Client: The target is the DUF7336 domain-containing protein from Eubacteriales, possibly one domain of it: MKVYVITSGEYSDYCIRTVALSREKAELICAMLNSEKRYYCDVATIEEYDTDELQCDANEDVGLCYEAAFNYKTLKNIYFDEPFYSFARNEIKREISGHGYEILIAATFPKDMPQEKARKIMKDRVSKWKAEQEGL
The starting binder is a minibinder of 65 residues: MISISDFSPEDQELLQEILQELLQSMNEFIKKKGLKSKEGQKFGILIVLLVFKQEVEKIKAAKSQ

This is the structural model for those sequences.
Amino acid sequence: MKVYVITSGEYSDYCIRTVALSREKAELICAMLNSEKRYYCDVATIEEYDTDELQCDANEDVGLCYEAAFNYKTLKNIYFDEPFYSFARNEIKREISGHGYEILIAATFPKDMPQEKARKIMKDRVSKWKAEQEGL
Amino acid sequence: MISISDFSPEDQELLQEILQELLQSMNEFIKKKGLKSKEGQKFGILIVLLVFKQEVEKIKAAKSQ
Repeated sequence: MKVYVITSGEYSDYCIRTVALSREKAELICAMLNSEKRYYCDVATIEEYDTDELQCDANEDVGLCYEAAFNYKTLKNIYFDEPFYSFARNEIKREISGHGYEILIAATFPKDMPQEKARKIMKDRVSKWKAEQEGL
Repeated sequence: MISISDFSPEDQELLQEILQELLQSMNEFIKKKGLKSKEGQKFGILIVLLVFKQEVEKIKAAKSQ
């Protein structure tokens, strides 16, 4: 299926403006955005993709990635970031940040998994990882 | 092989909404994580398109039976 992503800017200014499922609609939106020329540095353009031509066939490996930090000594959760779509990740490391030592974890779960279940699994992984680091 | 014209007008609007929501989430992620490289931004779009492809196949399968 062809997909048309309307974008503007480059690098740190890159912004996805909208999307269309036909070139005709994408061209109308793009022309409308560019006719509003108060902001000449942000020209809208069309990026065409075809979902049938995707090189990566890892649909089952794409899920929701959670990133979190835990206090190394107490294992208290410091934060959970909002989840995002990603390929499979399973990364745990110790980091020194601010006023304390942190355990950083990033893990990808099935997109239909309840968030509370994903967060519990991550908490259990962190606890197990710490025990392994300490030889227990 | 799959065209948007293969879907009803209602399903076309649903697919548009799904894709727009996914890309909006990716746009927020790019901004939040400070992804500045074209490769990183393009990779993010490709991940969204893979998820979208799954939704297209679900709707197609539901209509086939």
No binding has been measured: the structures and the effects discussed here all come from a structure prediction model. Take K36Q + E55W, one mutation in the loop between the binder's helices and one in helix 2. What does the variant do?

Consultant: It is predicted to be neutral, so the reference stays as it is. In the reference, K36 sits against the target's S12, while E55 only comes near K111. Neither Q36 nor W55 finds a steady partner. The pose shifts, and the binder's L22 loses Y85 while its L19 gains L21. A likely reading is that both positions lie at the margin, where side-chain chemistry counts for little.

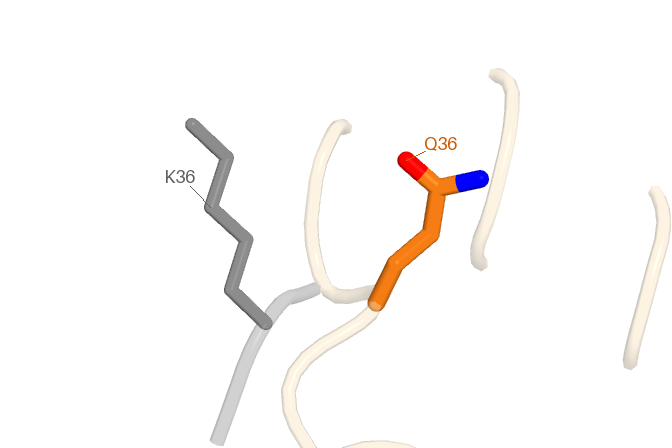
Close-up of K36Q, with the old binder laid onto the new pose, the old side chain in gray and the new one in orange; no target residue is close enough to be drawn. Throughout, dashed lines are the polar contacts of just the one model drawn; only those that persist from model to model count as bonds in the text.

Client: I47G + V51M changes two helix 2 residues. How does that variant fare?

Consultant: Predicted affinity is essentially unchanged, and the reference is kept. I47 packs against the target's Y85, S86 and F87, and glycine gives up nearly all of that. M51 reaches further than V51 did, adding V62, G63 and K111 to Y85. The longer side chain may make up for the missing one, though the two mutations were never separated here.

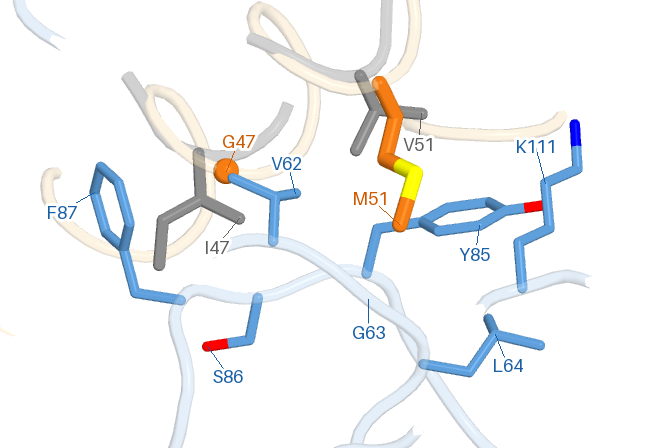
Close-up of I47G and V51M, with target residues including V62, Y85, S86, F87 and K111.

Client: Next is a single mutation in helix 1, F29Y.

Consultant: Predicted affinity is far higher, and F29Y is carried into the reference. The ring stays against the target's F84, as before. Elsewhere, L23 gains T18 and K38 gains Y14, while N27 loses its contacts with I16. Tyrosine keeps the aromatic face and adds a polar hydroxyl, which may suit this spot better, but the contacts alone don't account for so large a gain.

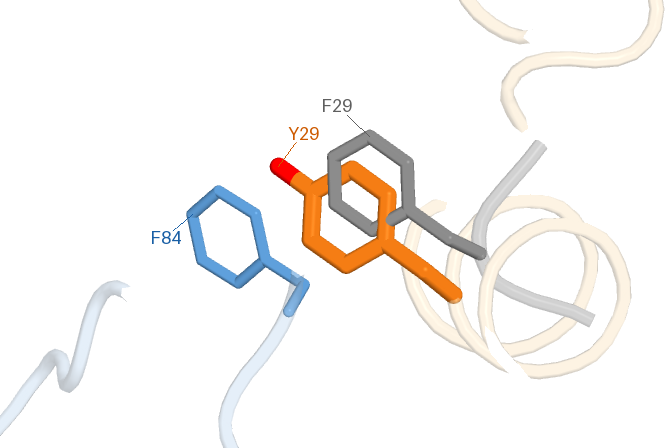
Close-up of F29Y beside the target's F84.

Client: What about L22R + K42N, one mutation in each helix?

Consultant: This variant is less likely to bind, by the model, and the reference doesn't change. L22 packs on the target's Y85. R22 instead forms a salt bridge with E67 and lies against F84. At the other site, K42 has a salt bridge with E47, and N42 has no steady contact. One charge pair is gained and another lost, so the trade may not pay, but the pair of mutations can't be split.

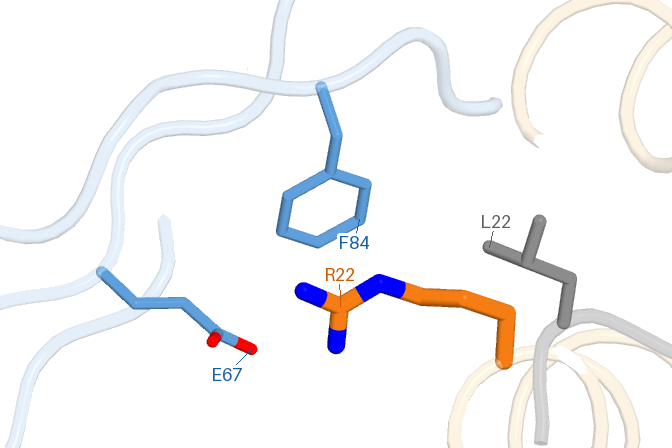
Close-up of L22R, with the old binder laid onto the new pose and the target's E67 and F84 drawn.

Client: And L15P + I47A, in helix 1 and helix 2?

Consultant: Predicted affinity falls sharply, and the reference stands. The model no longer settles on a reliable pose, so the new contacts can't be read. In the reference, L15 only grazes the target's M1 and L21, while I47 packs on V62, Y85 and F87. Proline commonly disrupts a helix, which makes it the likelier culprit, especially as I47G was tolerated alongside V51M. That remains an inference.

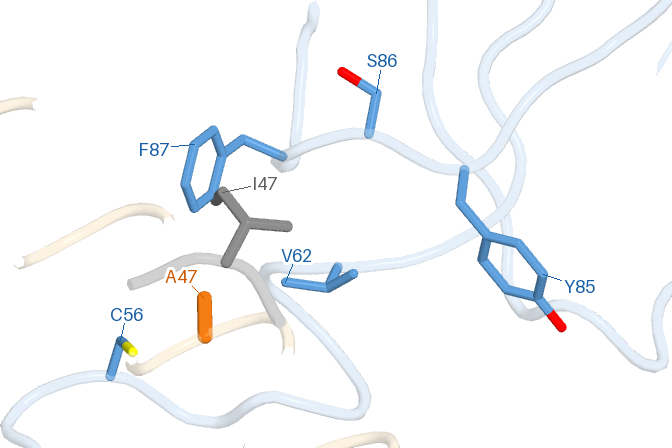
Close-up of I47A, with the target's C56, V62, Y85, S86 and F87.

Client: Consider L22F + L49G, again one mutation per helix.

Consultant: It is predicted to be strongly deleterious, and nothing is carried forward. Here too the predicted pose is unreliable. L22 normally touches the target's Y85, and L49 packs against V3, Y49 and L54. Glycine has no side chain to cover those three residues, a plausible cause of the damage, but L22F could also contribute.

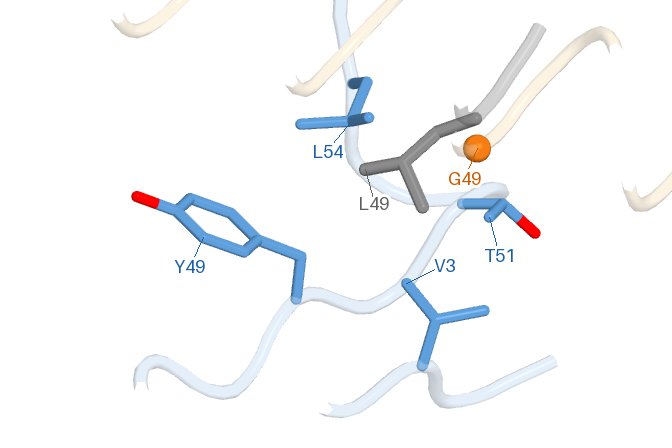
Close-up of L49G, with the target's V3, Y49, T51 and L54.

Client: Then Q16L, alone in helix 1.

Consultant: Neutral, by the model; the reference remains. The side chain of Q16 hydrogen-bonds to the backbone of the target's V19. L16 loses that bond and packs on L21 instead. Q20 also loses its hydrogen bonds to T18 and V19. Exchanging a polar contact for a greasy one seems to balance out here.

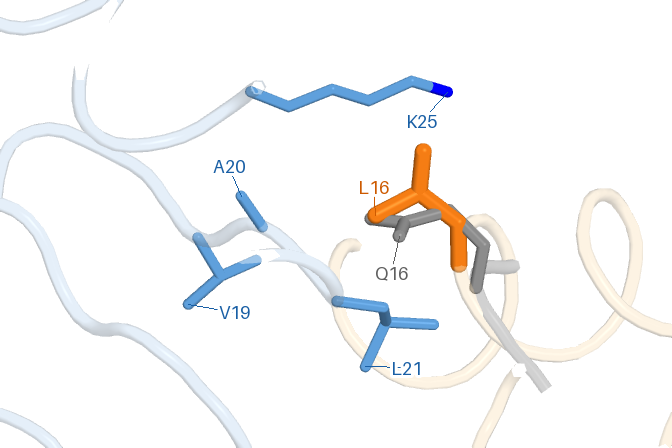
Close-up of Q16L, with the target's V19, A20, L21 and K25.

Client: L22F + K32R keeps both helix 1 residues close to their original character. Does it matter?

Consultant: It does: predicted affinity is lower, and the reference holds. F22 still packs on the target's Y85 and adds K111. K32 has a salt bridge with D81, whereas R32 turns to E82, hydrogen-bonding to its backbone. Losing the charge pair with D81 may hurt, but the bulkier F22 is an equally open suspect.

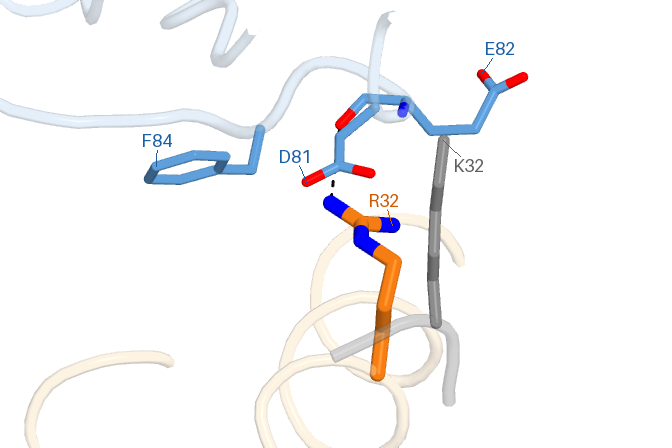
Close-up of K32R, with the target's D81, E82 and F84.

Client: M1S + I45L pairs the binder's first residue with one in helix 2.

Consultant: Predicted affinity rises, and both mutations join the reference. The binder's M1 makes a backbone hydrogen bond to the target's D52, and S1 merely comes near D50 and D52. L45 keeps the same neighbors as I45, namely V5, I16 and Y49. Around them, K42 gains Y14 and I47 gains S86. The contacts don't clearly explain the improvement, nor which mutation brings it.

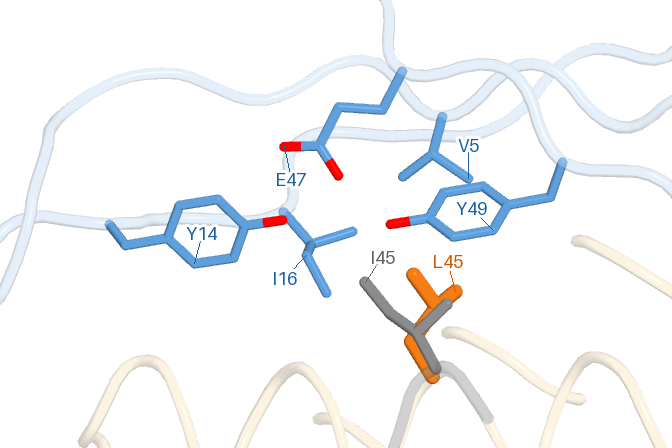
Close-up of I45L, with the target's V5, Y14, I16, E47 and Y49.

Client: How does Q20E, in helix 1, compare with that updated reference?

Consultant: There is no real change in predicted affinity, so the reference is retained. Q20 hydrogen-bonds to the target's T18 and, through its side chain, to the backbone of V19. E20 loses both and sits loosely near V19 and K25. Its negative charge near the lysine may offset the missing bonds.

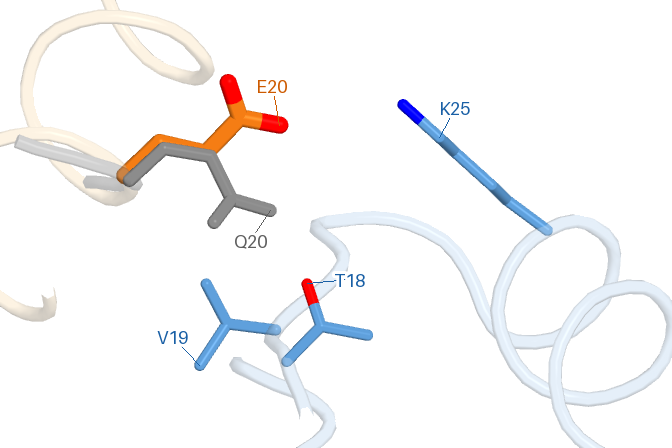
Close-up of Q20E, with the target's T18, V19 and K25.

Client: K36I + V51F returns to the loop and to helix 2.

Consultant: The variant is predicted to be neutral, and neither mutation is kept. Position 36 has no steady target contact with either residue. V51 packs on the target's Y85, and F51 extends that to V62 and K111, while L46 gains F87. The larger ring covers more surface, yet in this pairing the extra contact brings no predicted benefit.

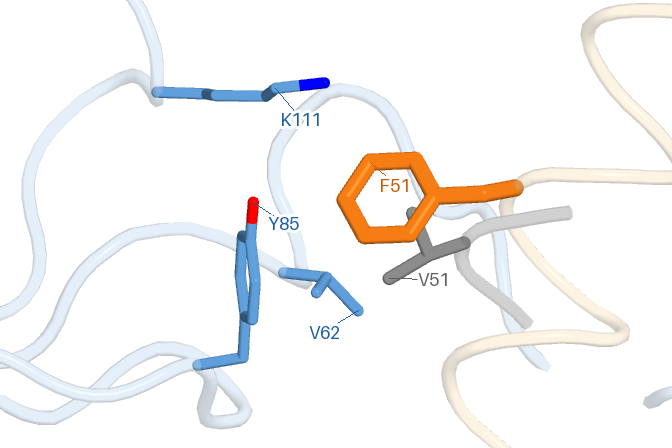
Close-up of V51F, with the target's V62, Y85 and K111.

Client: I4S + K53H touches the N-terminal loop and helix 2.

Consultant: Predicted affinity holds steady, as does the reference. I4 packs on the target's M1 and L21. S4 keeps L21, now adding a hydrogen bond to its backbone, but loses M1. H53 stays on T51, as K53 did, and also meets D52. New polar contacts may compensate for the lost greasy one.

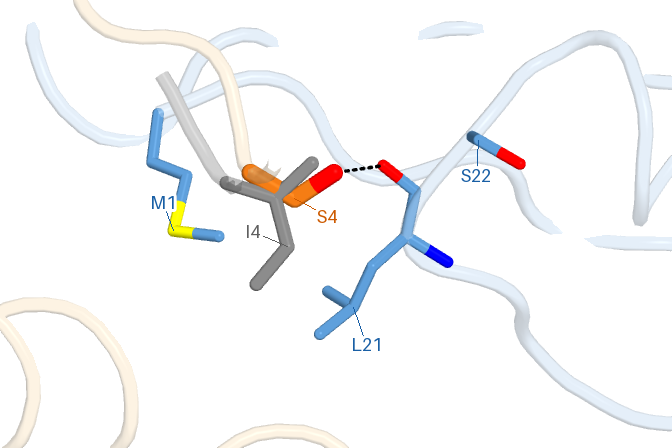
Close-up of I4S, with the target's M1, L21 and S22.

Client: Q16V + L19A makes two helix 1 side chains smaller.

Consultant: Neutral again in the prediction, with no change to the reference. V16 gives up the bond to the backbone of the target's V19 and packs on L21. A19 is left with only weak contact to V19 and L21, where L19 packed on both. Q20's hydrogen bonds go too, while K53 gains one to the backbone of T51. This edge of the interface seems forgiving.

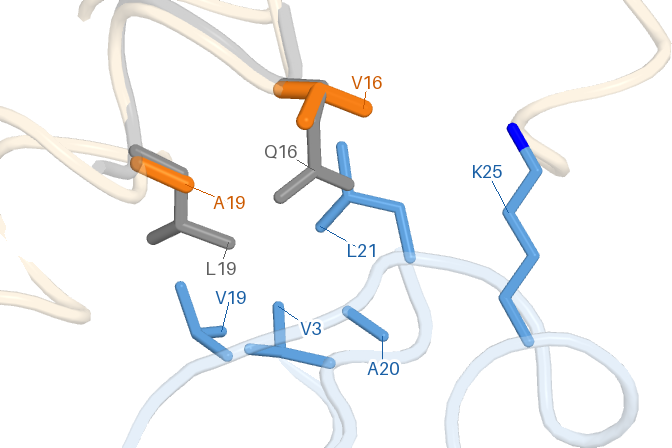
Close-up of Q16V and L19A, with the target's V3, V19, A20, L21 and K25.

Client: F43Q + V51F places both mutations in helix 2.

Consultant: This one is more likely to bind, by the model, and both mutations enter the reference. F43 packs on the target's F87, and Q43 hardly reaches it. F51 lies against A58, V62 and Y85, where V51 had only Y85. L46 takes up contact with F87, and L50 with A58. The larger aromatic ring may help fill this greasy patch, but V51F was neutral beside K36I, so it can't be given the credit alone.

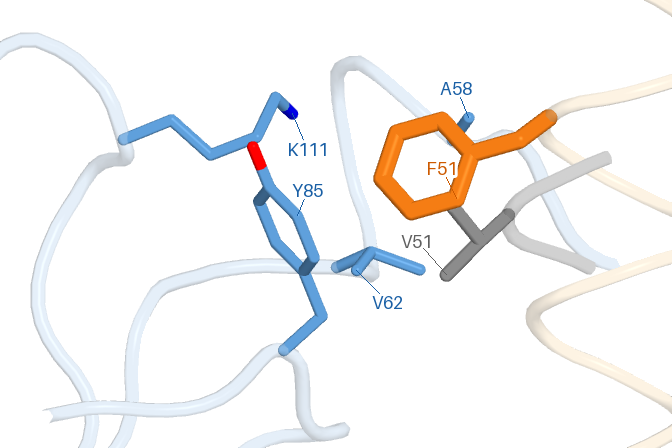
Close-up of V51F, with the target's A58, V62, Y85 and K111.

Client: What happens with L49R + L50F, two neighbors in helix 2?

Consultant: Predicted affinity drops severely, and the reference is unchanged. R49 keeps the target's Y49 and gains L54, but loses V3. L50 packs on L54, C56, A58 and F87, while F50 holds only A58 and adds V62. A charged side chain probably suits the greasy surroundings of position 49 poorly, though F50 may share the blame.

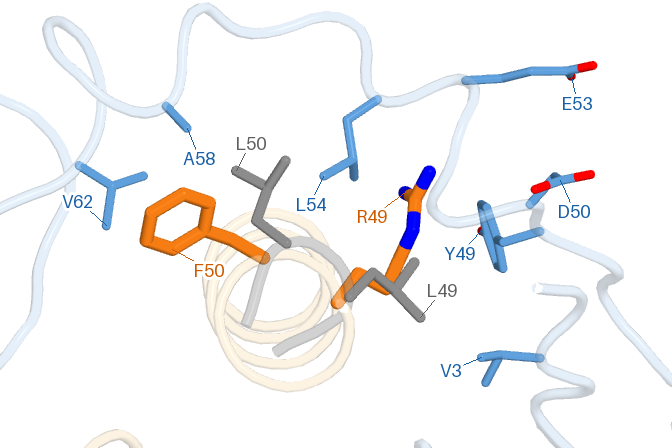
Close-up of L49R and L50F, with target residues including V3, Y49, L54, A58 and V62.

Client: Q20L + F52Y gives one mutation to each helix.

Consultant: By the model, this is neutral, and the reference stays put. L20 loses the hydrogen bonds to the target's T18 and V19 but packs on V19. Y52 keeps everything F52 touches: M1, V3 and L21. Since the ring is preserved, the added hydroxyl appears tolerable there.

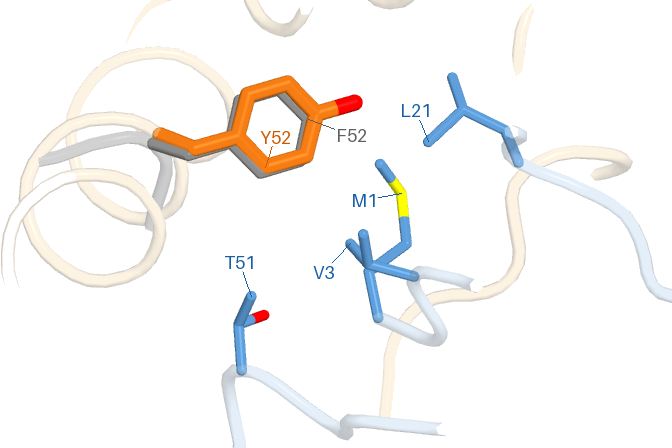
Close-up of F52Y, with the target's M1, V3, L21 and T51.

Client: L49H stands alone in helix 2.

Consultant: It is predicted to be highly deleterious, and it is not adopted. H49 still packs on the target's V3 and Y49, and even adds L54. Meanwhile K53 loses its hydrogen bond to the backbone of T51. The contacts don't explain so large a fall, though a polar ring among greasy neighbors is a plausible liability. With no second mutation, the loss belongs to position 49.

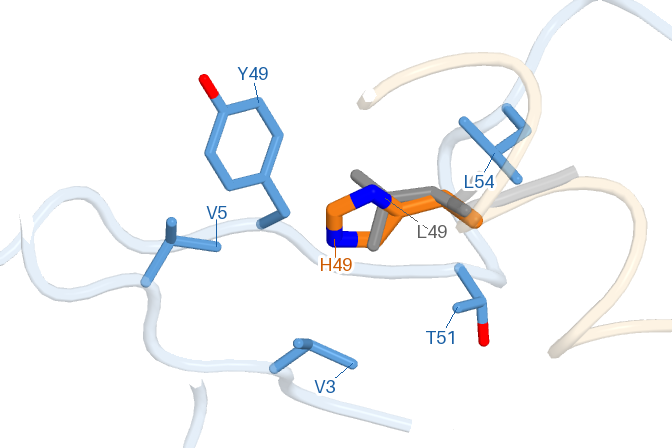
Close-up of L49H, with the target's V3, V5, Y49, T51 and L54.

Client: Q20W + L50N, then, one mutation per helix.

Consultant: Predicted affinity is lower, and the reference is kept. W20 packs on the target's T18 but forms neither of Q20's hydrogen bonds. N50 retains only L54 of L50's four partners. Y29 also loses F84, and K33 loses its salt bridges with E67 and D81. Polar asparagine is a poor match for a greasy pocket, but W20 may matter as well.

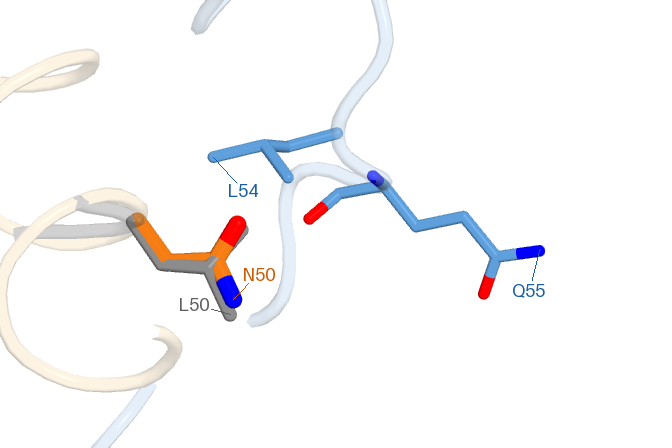
Close-up of L50N, with the old binder laid onto the new pose and the target's L54 and Q55 drawn.

Client: And Q20L on its own?

Consultant: The variant is less likely to bind, by the model, so the reference is not altered. L20 loses the hydrogen bonds to the target's T18 and V19 and barely contacts either residue. F51 also loses A58, and K53 its bond to the backbone of T51. Leucine can't replace glutamine's polar contacts, which may be the cost. Beside F52Y the same mutation was neutral, so its effect seems to depend on context.

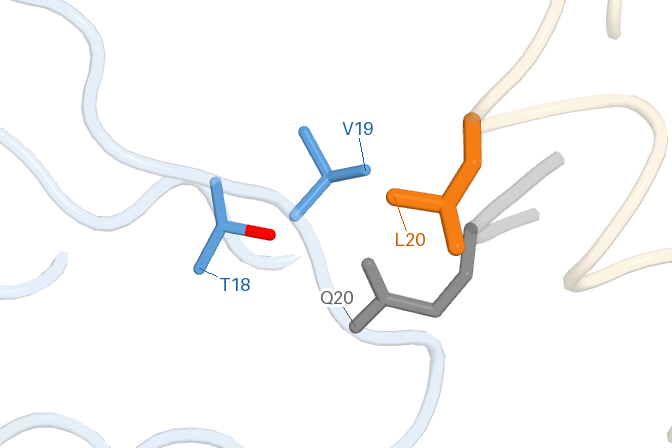
Close-up of Q20L, with the target's T18 and V19.

Client: Which design does that leave as the overall best?

Consultant: The reference carrying M1S + F29Y + F43Q + I45L + V51F, whose predicted affinity is far higher than the starting design's: SISISDFSPEDQELLQEILQELLQSMNEYIKKKGLKSKEGQKQGLLIVLLFFKQEVEKIKAAKSQ

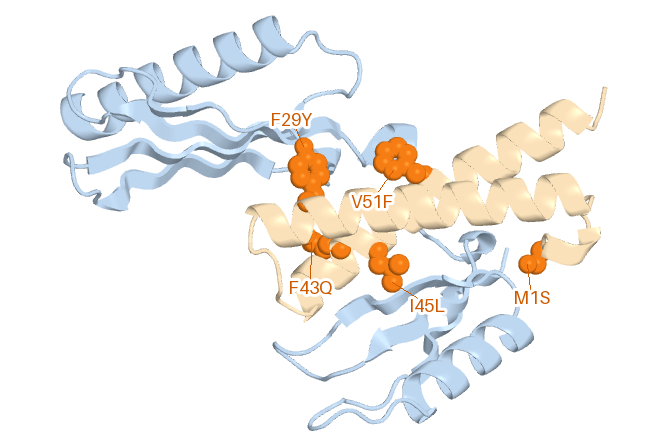
The whole final complex, with the target in pale blue, the binder in pale orange and the side chains that differ from the start as orange spheres.

Client: So what does this target want from a binder?

Consultant: The predictions favor a greasy face on helix 2. Position 49 is the most demanding: leucine fits against the target's V3 and Y49, histidine alone is very damaging, and glycine and arginine fail in company. Leucine also looks best at 50, facing L54, C56, A58 and F87, though phenylalanine and asparagine were tried only in pairs. Leucine at 45 and phenylalanine at 51 belong to the best design, but each arrived with a partner. Position 52 wants an aromatic ring, and tyrosine seems acceptable.

On helix 1, tyrosine at 29, against F84, has the clearest support, having been tested alone. Leucine at 22 is worth keeping, since every variant that changed it did worse, always with a second mutation. At 20, glutamine or glutamate is favored over leucine, with some dependence on context. Lysines at 33 and 42 suit the acidic E67, D81 and E47, though 33 was never varied and 42 only in a pair.

Positions 16 and 36 look free to vary. What the predictions advise against is polar, charged or missing side chains at 49, probably polar ones at 50, and, with less certainty, proline within helix 1.